# SarZ nanobody interface: substitution notes

The binding site on this target sets two chemical demands at once. Its helices offer small greasy patches of valine, isoleucine and alanine, but acidic side chains stand among and around them. Nearby, a pair of tyrosines and several polar side chains add a surface that wants both packing and hydrogen bonds. A binder has to cover the apolar parts without leaving its own charges, or the target's, poorly matched.

The target is SarZ from Dehalobacter, a helix-turn-helix transcriptional regulator; the chain shown may be one domain of it. The binder is a nanobody. Everything said here about structure and binding is computed, and none of it has been measured at the bench. Numbering runs sequentially along each chain as shown, not by an antibody scheme.

Target sequence: MEDCIYKSSPYRSPGSRIAVLYRMDRDFFAKKLKEYCLGTSEMAVLLQLSYYRELSQDQISTNIVMDKTTLSKIVKKLLHKGHIYMVRDTQDNRVHLLGLTQKGQEMIPVLKDATAEWVSIISKGFEPEEITLFCNILDRMIVSVEAYEADQVNN

Starting binder sequence: EVQLQESGGGLVQAGGSLRLSCAASGRYVSRLVMGWFRQAPGKEREFVAEIQPSGSSTYYADSVKGRFTISRDNAKNTVYLQMNSLKPEDTAVYYCAARYKRWGFVPYWGQGTQVTVSS

Computed backbone of the complex, before any changes:
């Protein structure tokens, strides 16, 4: 009885706070990207390609939390808008690689500037050490969920 | 907190070889995807290579394929970059970088080690 009644409340959990910040984050970037006709999922794909230059869709799906059906739709949009290109992998003709066009490369500073602005907003009034600790705690929470999920598969 | 420490940089003649090391310390470091980025003066930081936690899968930038080899020693939580057939255009500060699998960003960076390839 004690554990069920007294130890948790959804309004005191980090999950509710994370959900609120996530929605605010999405709203902020949606507004910032509106004049470029880009969505936040498109932003995520473009940033992946800025890190790695060329990736397959499987690699992008693995590197970020995005299912393959959603990713395929995003890739089609980015190809149509001319932000990315698609080529065959020279070592495996069955695989296509995605990379940034010049138009896509020119978006990267815009995306990075928007990210820096968001970081400035949410970090206001905190010491650098507080932000570092907070990020470390979030990282550990994500790793704990990944460990739990791995254990579920092995059972 | 994850911390990364690079070593092994230096001056080498074109055509020569150099081996970089990066030791990881902290919580859950055995689960890290580890790799290398580099930054030449006046240029953006660019991807070089990465290796999955198991060591079974590696990925290289086209500019270094066939010349650079990434490997890891999980007992020491250390990743290595063997750089062969070095060219002057490989001159850069090389940064060790790490993330957990399925993370869409790279949160952990070393301080960098200078590699200079002379003609």
């Amino acid at each position: 009885m004690e554990d069920c009644i007294y130890k948790s409340s959804p309004y005191r959990s980090p999950g509710s706070r994370i959900a609120v910040l996530y929605r605010m984050d999405r709203d902020f970037f949606a507004k910032k990207l509106k004049e470029y006709c880009l969505g936040t999922s498109e932003m995520a794909v473009l940033l992946q390609l800025s890190y790695y230059r060329e990736l397959s869709q499987d690699q992008i799906s693995t590197n970020i939390v995005m299912d393959k059906t959603t990713l395929s739709k995003i890739v089609k949009k980015l190809l149509h808008k001319g932000h990315i290109y698609m080529v065959r992998d020279t070592q495996d003709n069955r695989v296509h690689l995605l990379g940034l066009t010049q138009k896509g490369q020119e978006m990267i500073p815009v995306l990075k500037d928007a990210t820096a602005e968001w970081v400035s907003i949410i970090s206001k009034g905190f010491e650098p050490e507080e932000i570092t600790l907070f990020c470390n705690i979030l990282d550990r929470m994500i790793v704990s969920v990944e460990a739990y999920e791995a254990d579920q598969v092995n059972n | 907190e994850v911390q990364l420490q690079e070593s092994g940089g230096g001056l080498v003649q074109a055509g020569g070889s150099l081996r970089l090391s990066c030791a990881a310390s902290g919580r859950y470091v055995s689960r890290l995807v580890m790799g290398w980025f580099r930054q030449a003066p006046g240029k953006e930081r660019e991807f070089v290579a990465e290796i999955q936690p198991s060591g079974s899968s590696t990925y290289y930038a086209d500019s270094v394929k066939g010349r650079f080899t990434i490997s890891r020693d999980n007992a020491k939580n250390t990743v290595y970059l063997q750089m062969n057939s070095l060219k002057p255009e490989d001159t850069a500060v090389y940064y060790c970088a790490a993330r957990y699998k399925r993370w869409g960003f790279v949160p952990y960076w070393g301080q960098g080690t200078q590699v200079t390839v002379s003609s």

## The starting interface

CDR3 supplies much of the contact. Binder Arg99 hydrogen-bonds to target Tyr52 and Asn63, Trp103 packs on Asp139 and Ile142, and the backbone of Gly104 hydrogen-bonds to Gln48 and Asn63. In CDR1, Tyr28 packs on Val143 and Arg31 forms a salt bridge with Glu146. In CDR2, Glu50 hydrogen-bonds to Tyr52. This design is the first baseline.

## Tyr59Pro with Arg99Tyr

The Tyr59Pro and Arg99Tyr change seems to hurt, with predicted affinity falling by a large margin. The baseline stays as it was. In CDR2, Tyr59 packs on target Leu55 and Gln59, and its side chain hydrogen-bonds to the backbone of Glu54. In CDR3, Arg99 hydrogen-bonds to Tyr52 and Asn63. The model finds no reliable placement for the variant, so its new contacts can't be read. Proline cannot replace tyrosine's side-chain hydrogen bond, which may contribute, but the two substitutions are not separated.

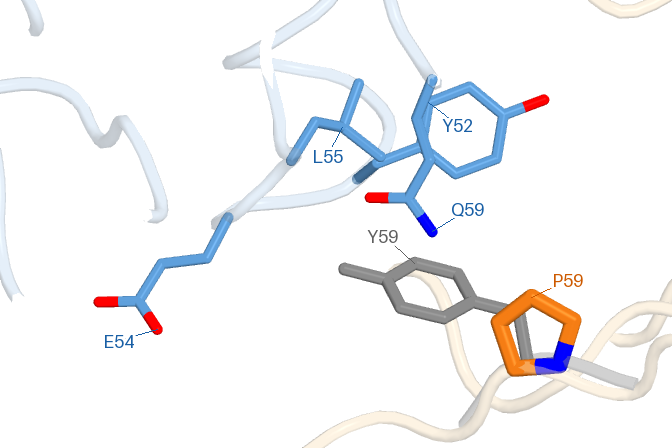
Tyr59Pro laid onto the earlier design's pose: old side chain gray, new one orange, target residues Tyr52, Glu54, Leu55 and Gln59 blue. Throughout, dashed lines are the polar contacts of just the one model drawn; only those that persist from model to model count as bonds in the text.

## Trp103Arg

Predicted affinity for the Trp103Arg variant goes down, and by a lot; tryptophan stays in the baseline. Trp103, in CDR3, packs on target Asp139 and Ile142, hydrogen-bonds to Glu146 and shares a backbone-to-backbone hydrogen bond with Asn63. Arginine might look suited to the two acids, yet the variant has no dependable modelled pose. A likely reason is that a charged side chain is a poor substitute beside apolar Ile142.

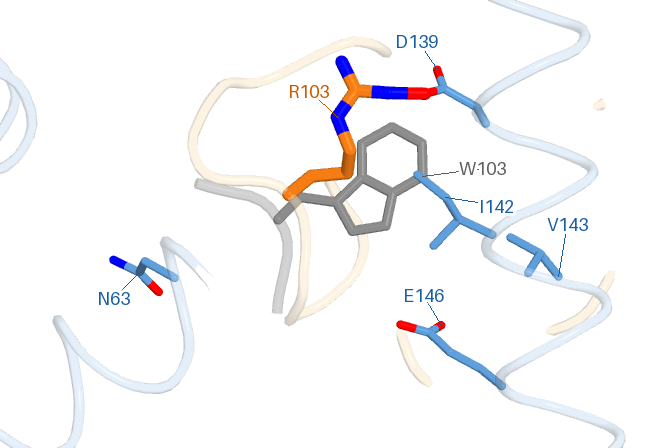
Close-up of Trp103Arg with target residues Asn63, Asp139, Ile142, Val143 and Glu146.

## Tyr100Pro with Lys101Leu

Should the binder carry Tyr100Pro and Lys101Leu, its affinity for the target is predicted to rise. Both CDR3 substitutions are carried forward. Tyr100 packs on target Val143 alone, whereas Pro100 packs on Ile142 and Val143. Lys101 only grazes Thr62 and Glu146; Leu101 packs on Thr62, and its backbone hydrogen-bonds to Glu146.

Elsewhere, binder Lys65 gains a salt bridge with Asp89, while Trp103 and Tyr108 lose their contacts with Asp139. Better apolar packing is a plausible reason for the gain, though the pair cannot be split into separate contributions.

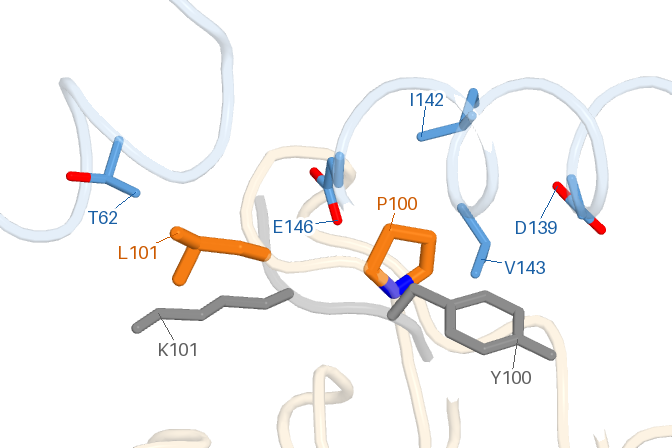
Close-up of Tyr100Pro and Lys101Leu with target residues Thr62, Asp139, Ile142, Val143 and Glu146.

## Arg102Thr

The Arg102Thr change seems to hurt, with a large predicted loss, so the baseline keeps arginine. Arg102, in CDR3, forms salt bridges with target Glu146 and Glu149, packs on Thr62 and Val65, and hydrogen-bonds to Glu146 through its backbone. The threonine variant yields no trustworthy pose. Threonine is uncharged, so it cannot answer the two glutamates as arginine does, which probably explains much of the loss.

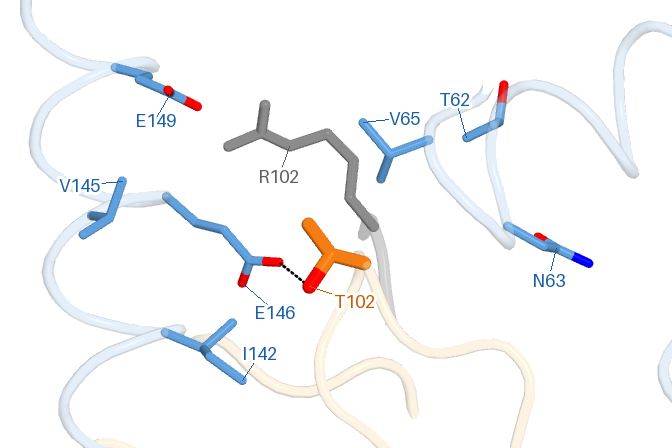
Close-up of Arg102Thr with target residues Thr62, Asn63, Val65, Ile142, Val145, Glu146 and Glu149.

## Tyr28Met with Phe105Leu

Predicted affinity for the Tyr28Met and Phe105Leu variant goes down, and neither substitution is kept. In CDR1, Tyr28 packs on target Val143 and Ala147; Met28 keeps only Val143. In CDR3, Phe105 packs on Leu47 and Tyr51; Leu105 keeps only Leu47.

The rest of the interface shifts too. Binder Arg31, Phe37 and Pro100 gain packing, but Glu50 loses its packing on Tyr52, Arg102 its salt bridge with Glu146, and Gly104 its backbone hydrogen bond to Tyr52. Lost contact at both sites may matter, but the variant doesn't show which substitution is responsible.

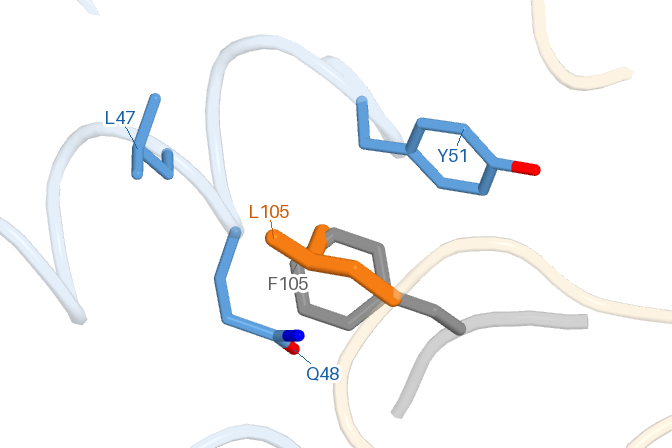
Close-up of Phe105Leu with target residues Leu47, Gln48 and Tyr51.

## Trp103Leu

Should the binder carry Trp103Leu, its affinity for the target is predicted to rise, and leucine enters the baseline. By this stage Trp103 packs on target Ile142 only. Leu103 makes just slight contact with Asn63 and Asp139. Arg102 gains packing on Glu146, while the backbone of Gly104 loses its hydrogen bond to Tyr52.

These contacts do not clearly explain the gain. Compared with Trp103Arg, though, this variant suggests that losing the aromatic ring is tolerable when the replacement is apolar and uncharged.

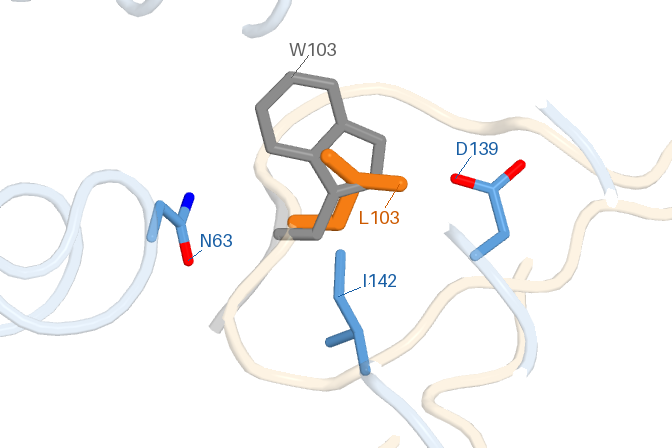
Close-up of Trp103Leu with target residues Asn63, Asp139 and Ile142.

## Leu32Tyr with Pro107Val

The Leu32Tyr and Pro107Val change seems to help predicted binding, and both substitutions are carried forward. The direct contacts barely differ: in CDR1, residue 32 packs on target Val143 before and after, and in CDR3, residue 107 packs on Asp139 before and after.

The differences lie in the neighbors. Tyr28 gains packing on Ser144, Leu103 now packs on Ile142, and Tyr108 hydrogen-bonds to Asn136, while Arg31 loses a salt bridge with Asp151. The improvement may come through these neighbors, but the two substitutions remain unseparated.

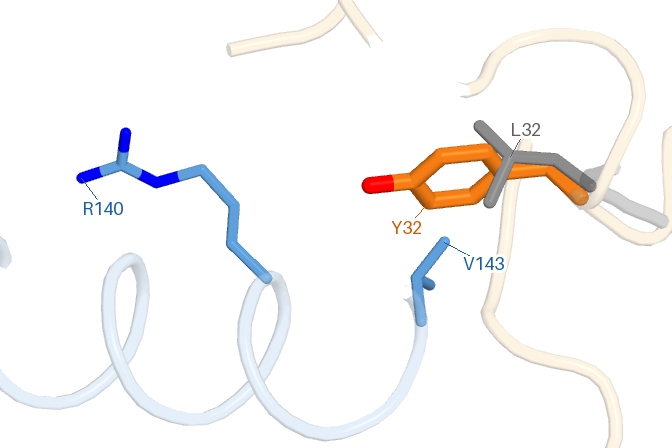
Close-up of Leu32Tyr with target residues Arg140 and Val143.

## Arg102Ser

Predicted affinity for the Arg102Ser variant goes down, so arginine stays. Ser102 keeps the backbone hydrogen bond to target Glu146 and adds one from its side chain. It loses the salt bridges with Glu146 and Glu149 and the packing on Val65 and Glu146.

As with Arg102Thr, the loss fits the removal of a positive charge facing two acids. The contacts do not explain why threonine is predicted to fare even worse than serine.

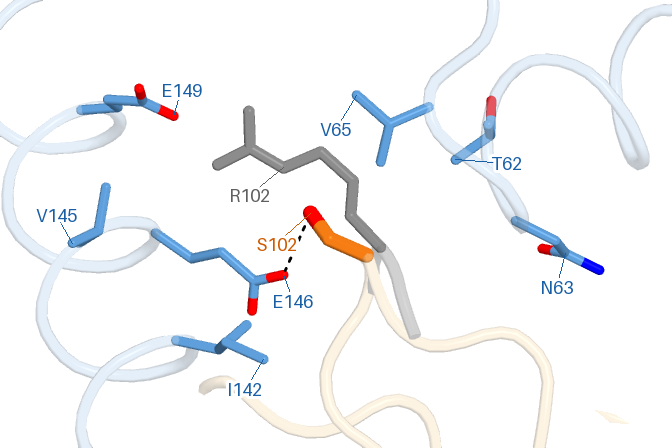
Close-up of Arg102Ser with target residues Thr62, Asn63, Val65, Ile142, Val145, Glu146 and Glu149.

## Gly104Gln

Should the binder carry Gly104Gln, its affinity for the target is predicted to fall sharply. Glycine stays in the baseline. Gly104, in CDR3, works through its backbone, which hydrogen-bonds to target Gln48 and Asn63. Gln104 packs on Gln48 and Ile64 instead, and both backbone hydrogen bonds disappear. The likely reason is that a larger side chain here costs the close backbone contact that glycine allows.

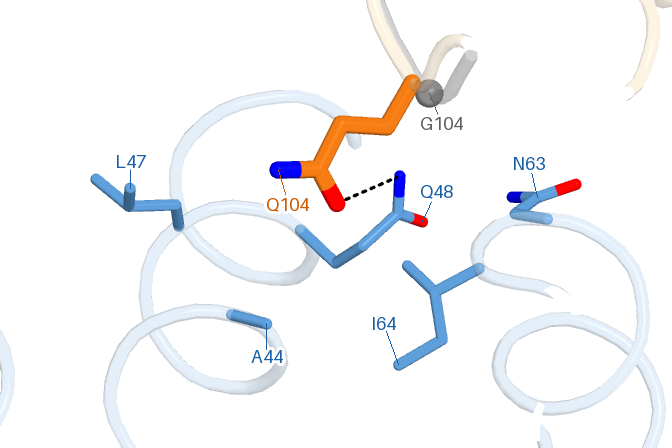
Close-up of Gly104Gln with target residues Ala44, Leu47, Gln48, Asn63 and Ile64.

## Arg31Tyr

The Arg31Tyr change seems to help predicted binding, and tyrosine joins the baseline. Arg31, in CDR1, now packs only on target Ala147. Tyr31 packs on Ala147 and Ala150 and hydrogen-bonds to Asp151. Tyrosine probably suits this spot because its aromatic ring can cover the alanines while its hydroxyl serves the nearby acid.

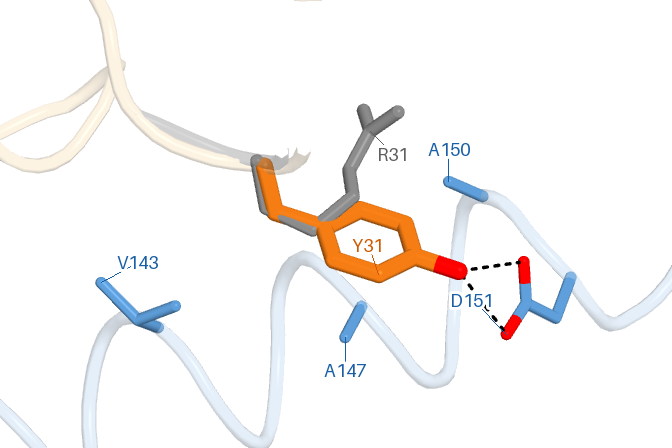
Close-up of Arg31Tyr with target residues Val143, Ala147, Ala150 and Asp151.

## Arg99Phe with Val106Asp

Predicted affinity for the Arg99Phe and Val106Asp variant goes down by a large margin, and the baseline is unchanged. Both positions are in CDR3. Arg99 hydrogen-bonds to target Tyr52 and Asn63, and Val106 hydrogen-bonds to Tyr51 through its backbone. No reliable pose emerges for the variant. Phenylalanine cannot make arginine's side-chain hydrogen bonds, a plausible part of the loss, but Val106Asp may matter as much.

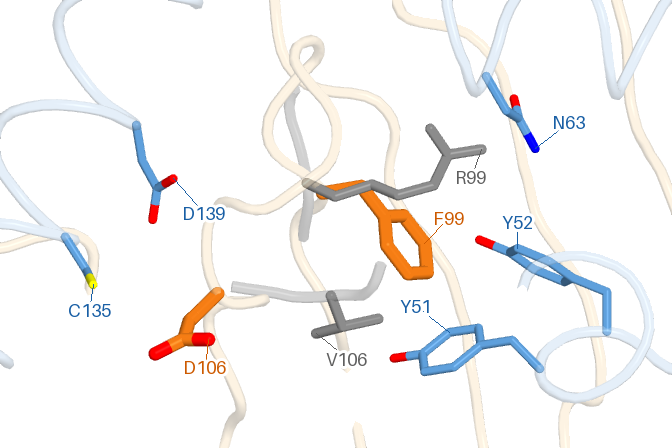
Arg99Phe and Val106Asp laid onto the earlier design's pose, with target residues Tyr51, Tyr52, Asn63, Cys135 and Asp139.

## Tyr28Leu

Should the binder carry Tyr28Leu, its affinity for the target is predicted to hold about steady. The baseline keeps tyrosine. Tyr28, in CDR1, packs on target Val143, Ser144 and Ala147; Leu28 keeps Val143 and Ala147. Neighboring Arg27 gains a hydrogen bond to Ser144. An apolar side chain probably serves this greasy patch about as well as an aromatic one.

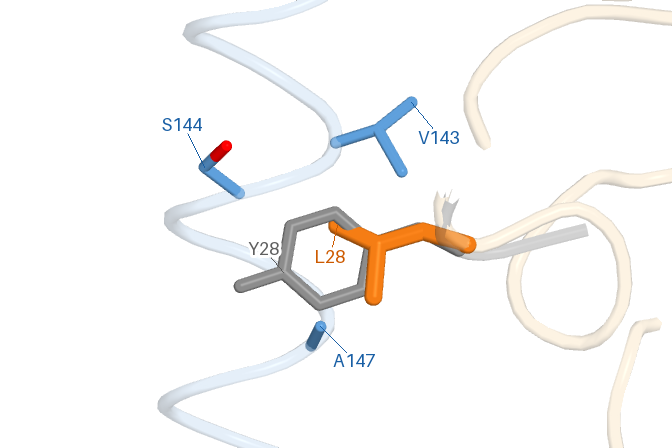
Close-up of Tyr28Leu with target residues Val143, Ser144 and Ala147.

## Tyr31Gln with Arg99Met

The Tyr31Gln and Arg99Met change seems to hurt, with a large predicted drop, and neither substitution is kept. Tyr31, in CDR1, packs on target Ala147 and Ala150 and hydrogen-bonds to Asp151; Arg99, in CDR3, hydrogen-bonds to Tyr52 and Asn63. The variant's pose is too uncertain to interpret. Methionine lacks arginine's hydrogen-bonding groups and glutamine lacks tyrosine's ring, so either loss could contribute.

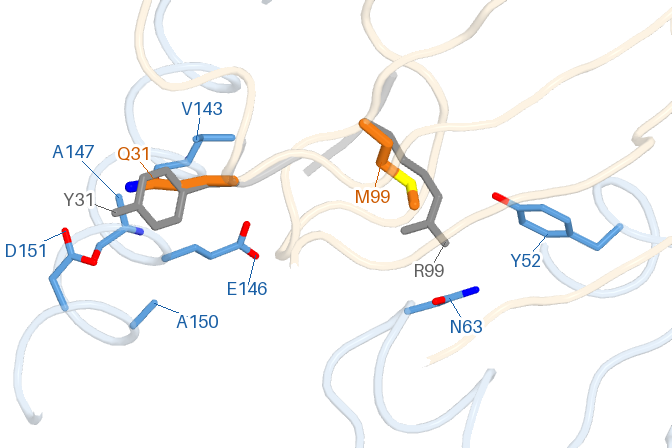
Tyr31Gln and Arg99Met laid onto the earlier design's pose, with target residues Tyr52, Asn63, Val143, Glu146, Ala147, Ala150 and Asp151.

## Val107Lys

Predicted affinity for the Val107Lys variant goes down, so valine stays. On its own, the new CDR3 side chain looks productive: Lys107 still packs on target Asp139, and adds a salt bridge with it and a hydrogen bond to Asn136.

The cost appears elsewhere. Pro100 loses packing on Ile142, Gly104 its backbone hydrogen bond with Asn63, and Tyr108 its hydrogen bond to Asn136. The new charge pairing probably doesn't repay those losses.

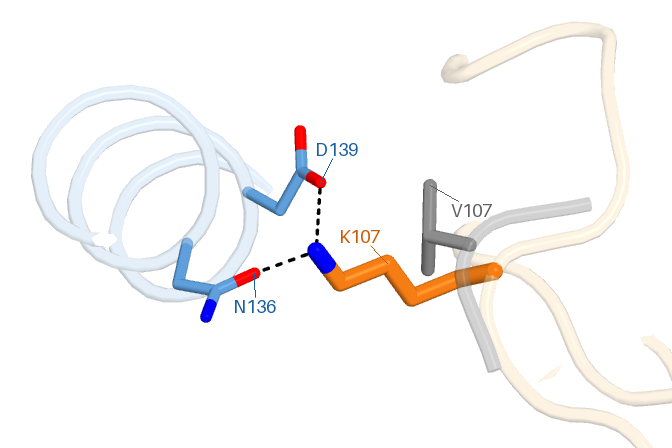
Close-up of Val107Lys with target residues Asn136 and Asp139.

## Glu50Lys with Leu101Thr

Should the binder carry Glu50Lys and Leu101Thr, its affinity for the target is predicted to fall steeply, and the baseline stands. In CDR2, Glu50 hydrogen-bonds to and packs on target Tyr52; Lys50 only skims Gln59 and Asn63. In CDR3, Thr101 keeps the backbone hydrogen bond to Glu146 but loses leucine's packing on Thr62. Binder Asp62 also ends up near Asp89, a like-charge pairing. Losing the Tyr52 contacts may weigh heavily, but the variant cannot apportion the blame.

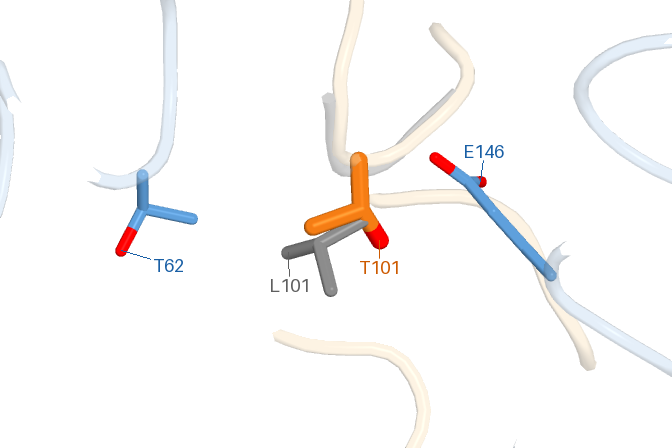
Close-up of Leu101Thr with target residues Thr62 and Glu146.

## The final design

The best design overall is the baseline that came out of Arg31Tyr. Relative to the start it carries Arg31Tyr, Leu32Tyr, Tyr100Pro, Lys101Leu, Trp103Leu and Pro107Val. Its predicted affinity is far better than the starting design's, and its modelled interface is confident.

Final binder sequence: EVQLQESGGGLVQAGGSLRLSCAASGRYVSYYVMGWFRQAPGKEREFVAEIQPSGSSTYYADSVKGRFTISRDNAKNTVYLQMNSLKPEDTAVYYCAARPLRLGFVVYWGQGTQVTVSS

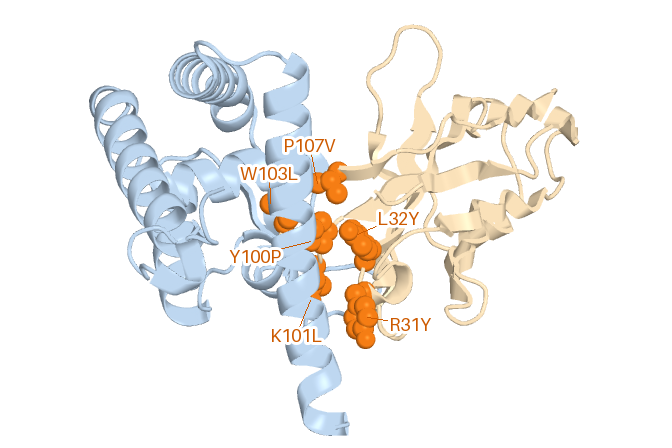
The whole final complex, target pale blue and binder pale orange, with side chains that differ from the start shown as orange spheres.

## What this target wants from a binder

The predictions favor a CDR3 that combines one well-placed positive charge with apolar side chains and a close backbone. Arg102 is the clearest case: it faces target Glu146 and Glu149, and both uncharged replacements lose. Position 103 favors leucine over tryptophan and disfavors arginine, so nearby acids alone do not justify a positive charge. Val107Lys teaches the same caution. Position 104 favors glycine, whose backbone meets Gln48 and Asn63.

In CDR1, tyrosine at 31 suits the alanines and Asp151 better than arginine does, while position 28 accepts tyrosine or leucine against Val143 and Ala147.

Other lessons are less certain because substitutions came together. Pro100 with Leu101, and Tyr32 with Val107, are favored as pairs. Arg99 is best kept for Tyr52 and Asn63: tyrosine, phenylalanine and methionine all accompany large predicted losses, though never alone. Keeping Glu50, Tyr59, Phe105 and Val106 is likewise prudent rather than proven.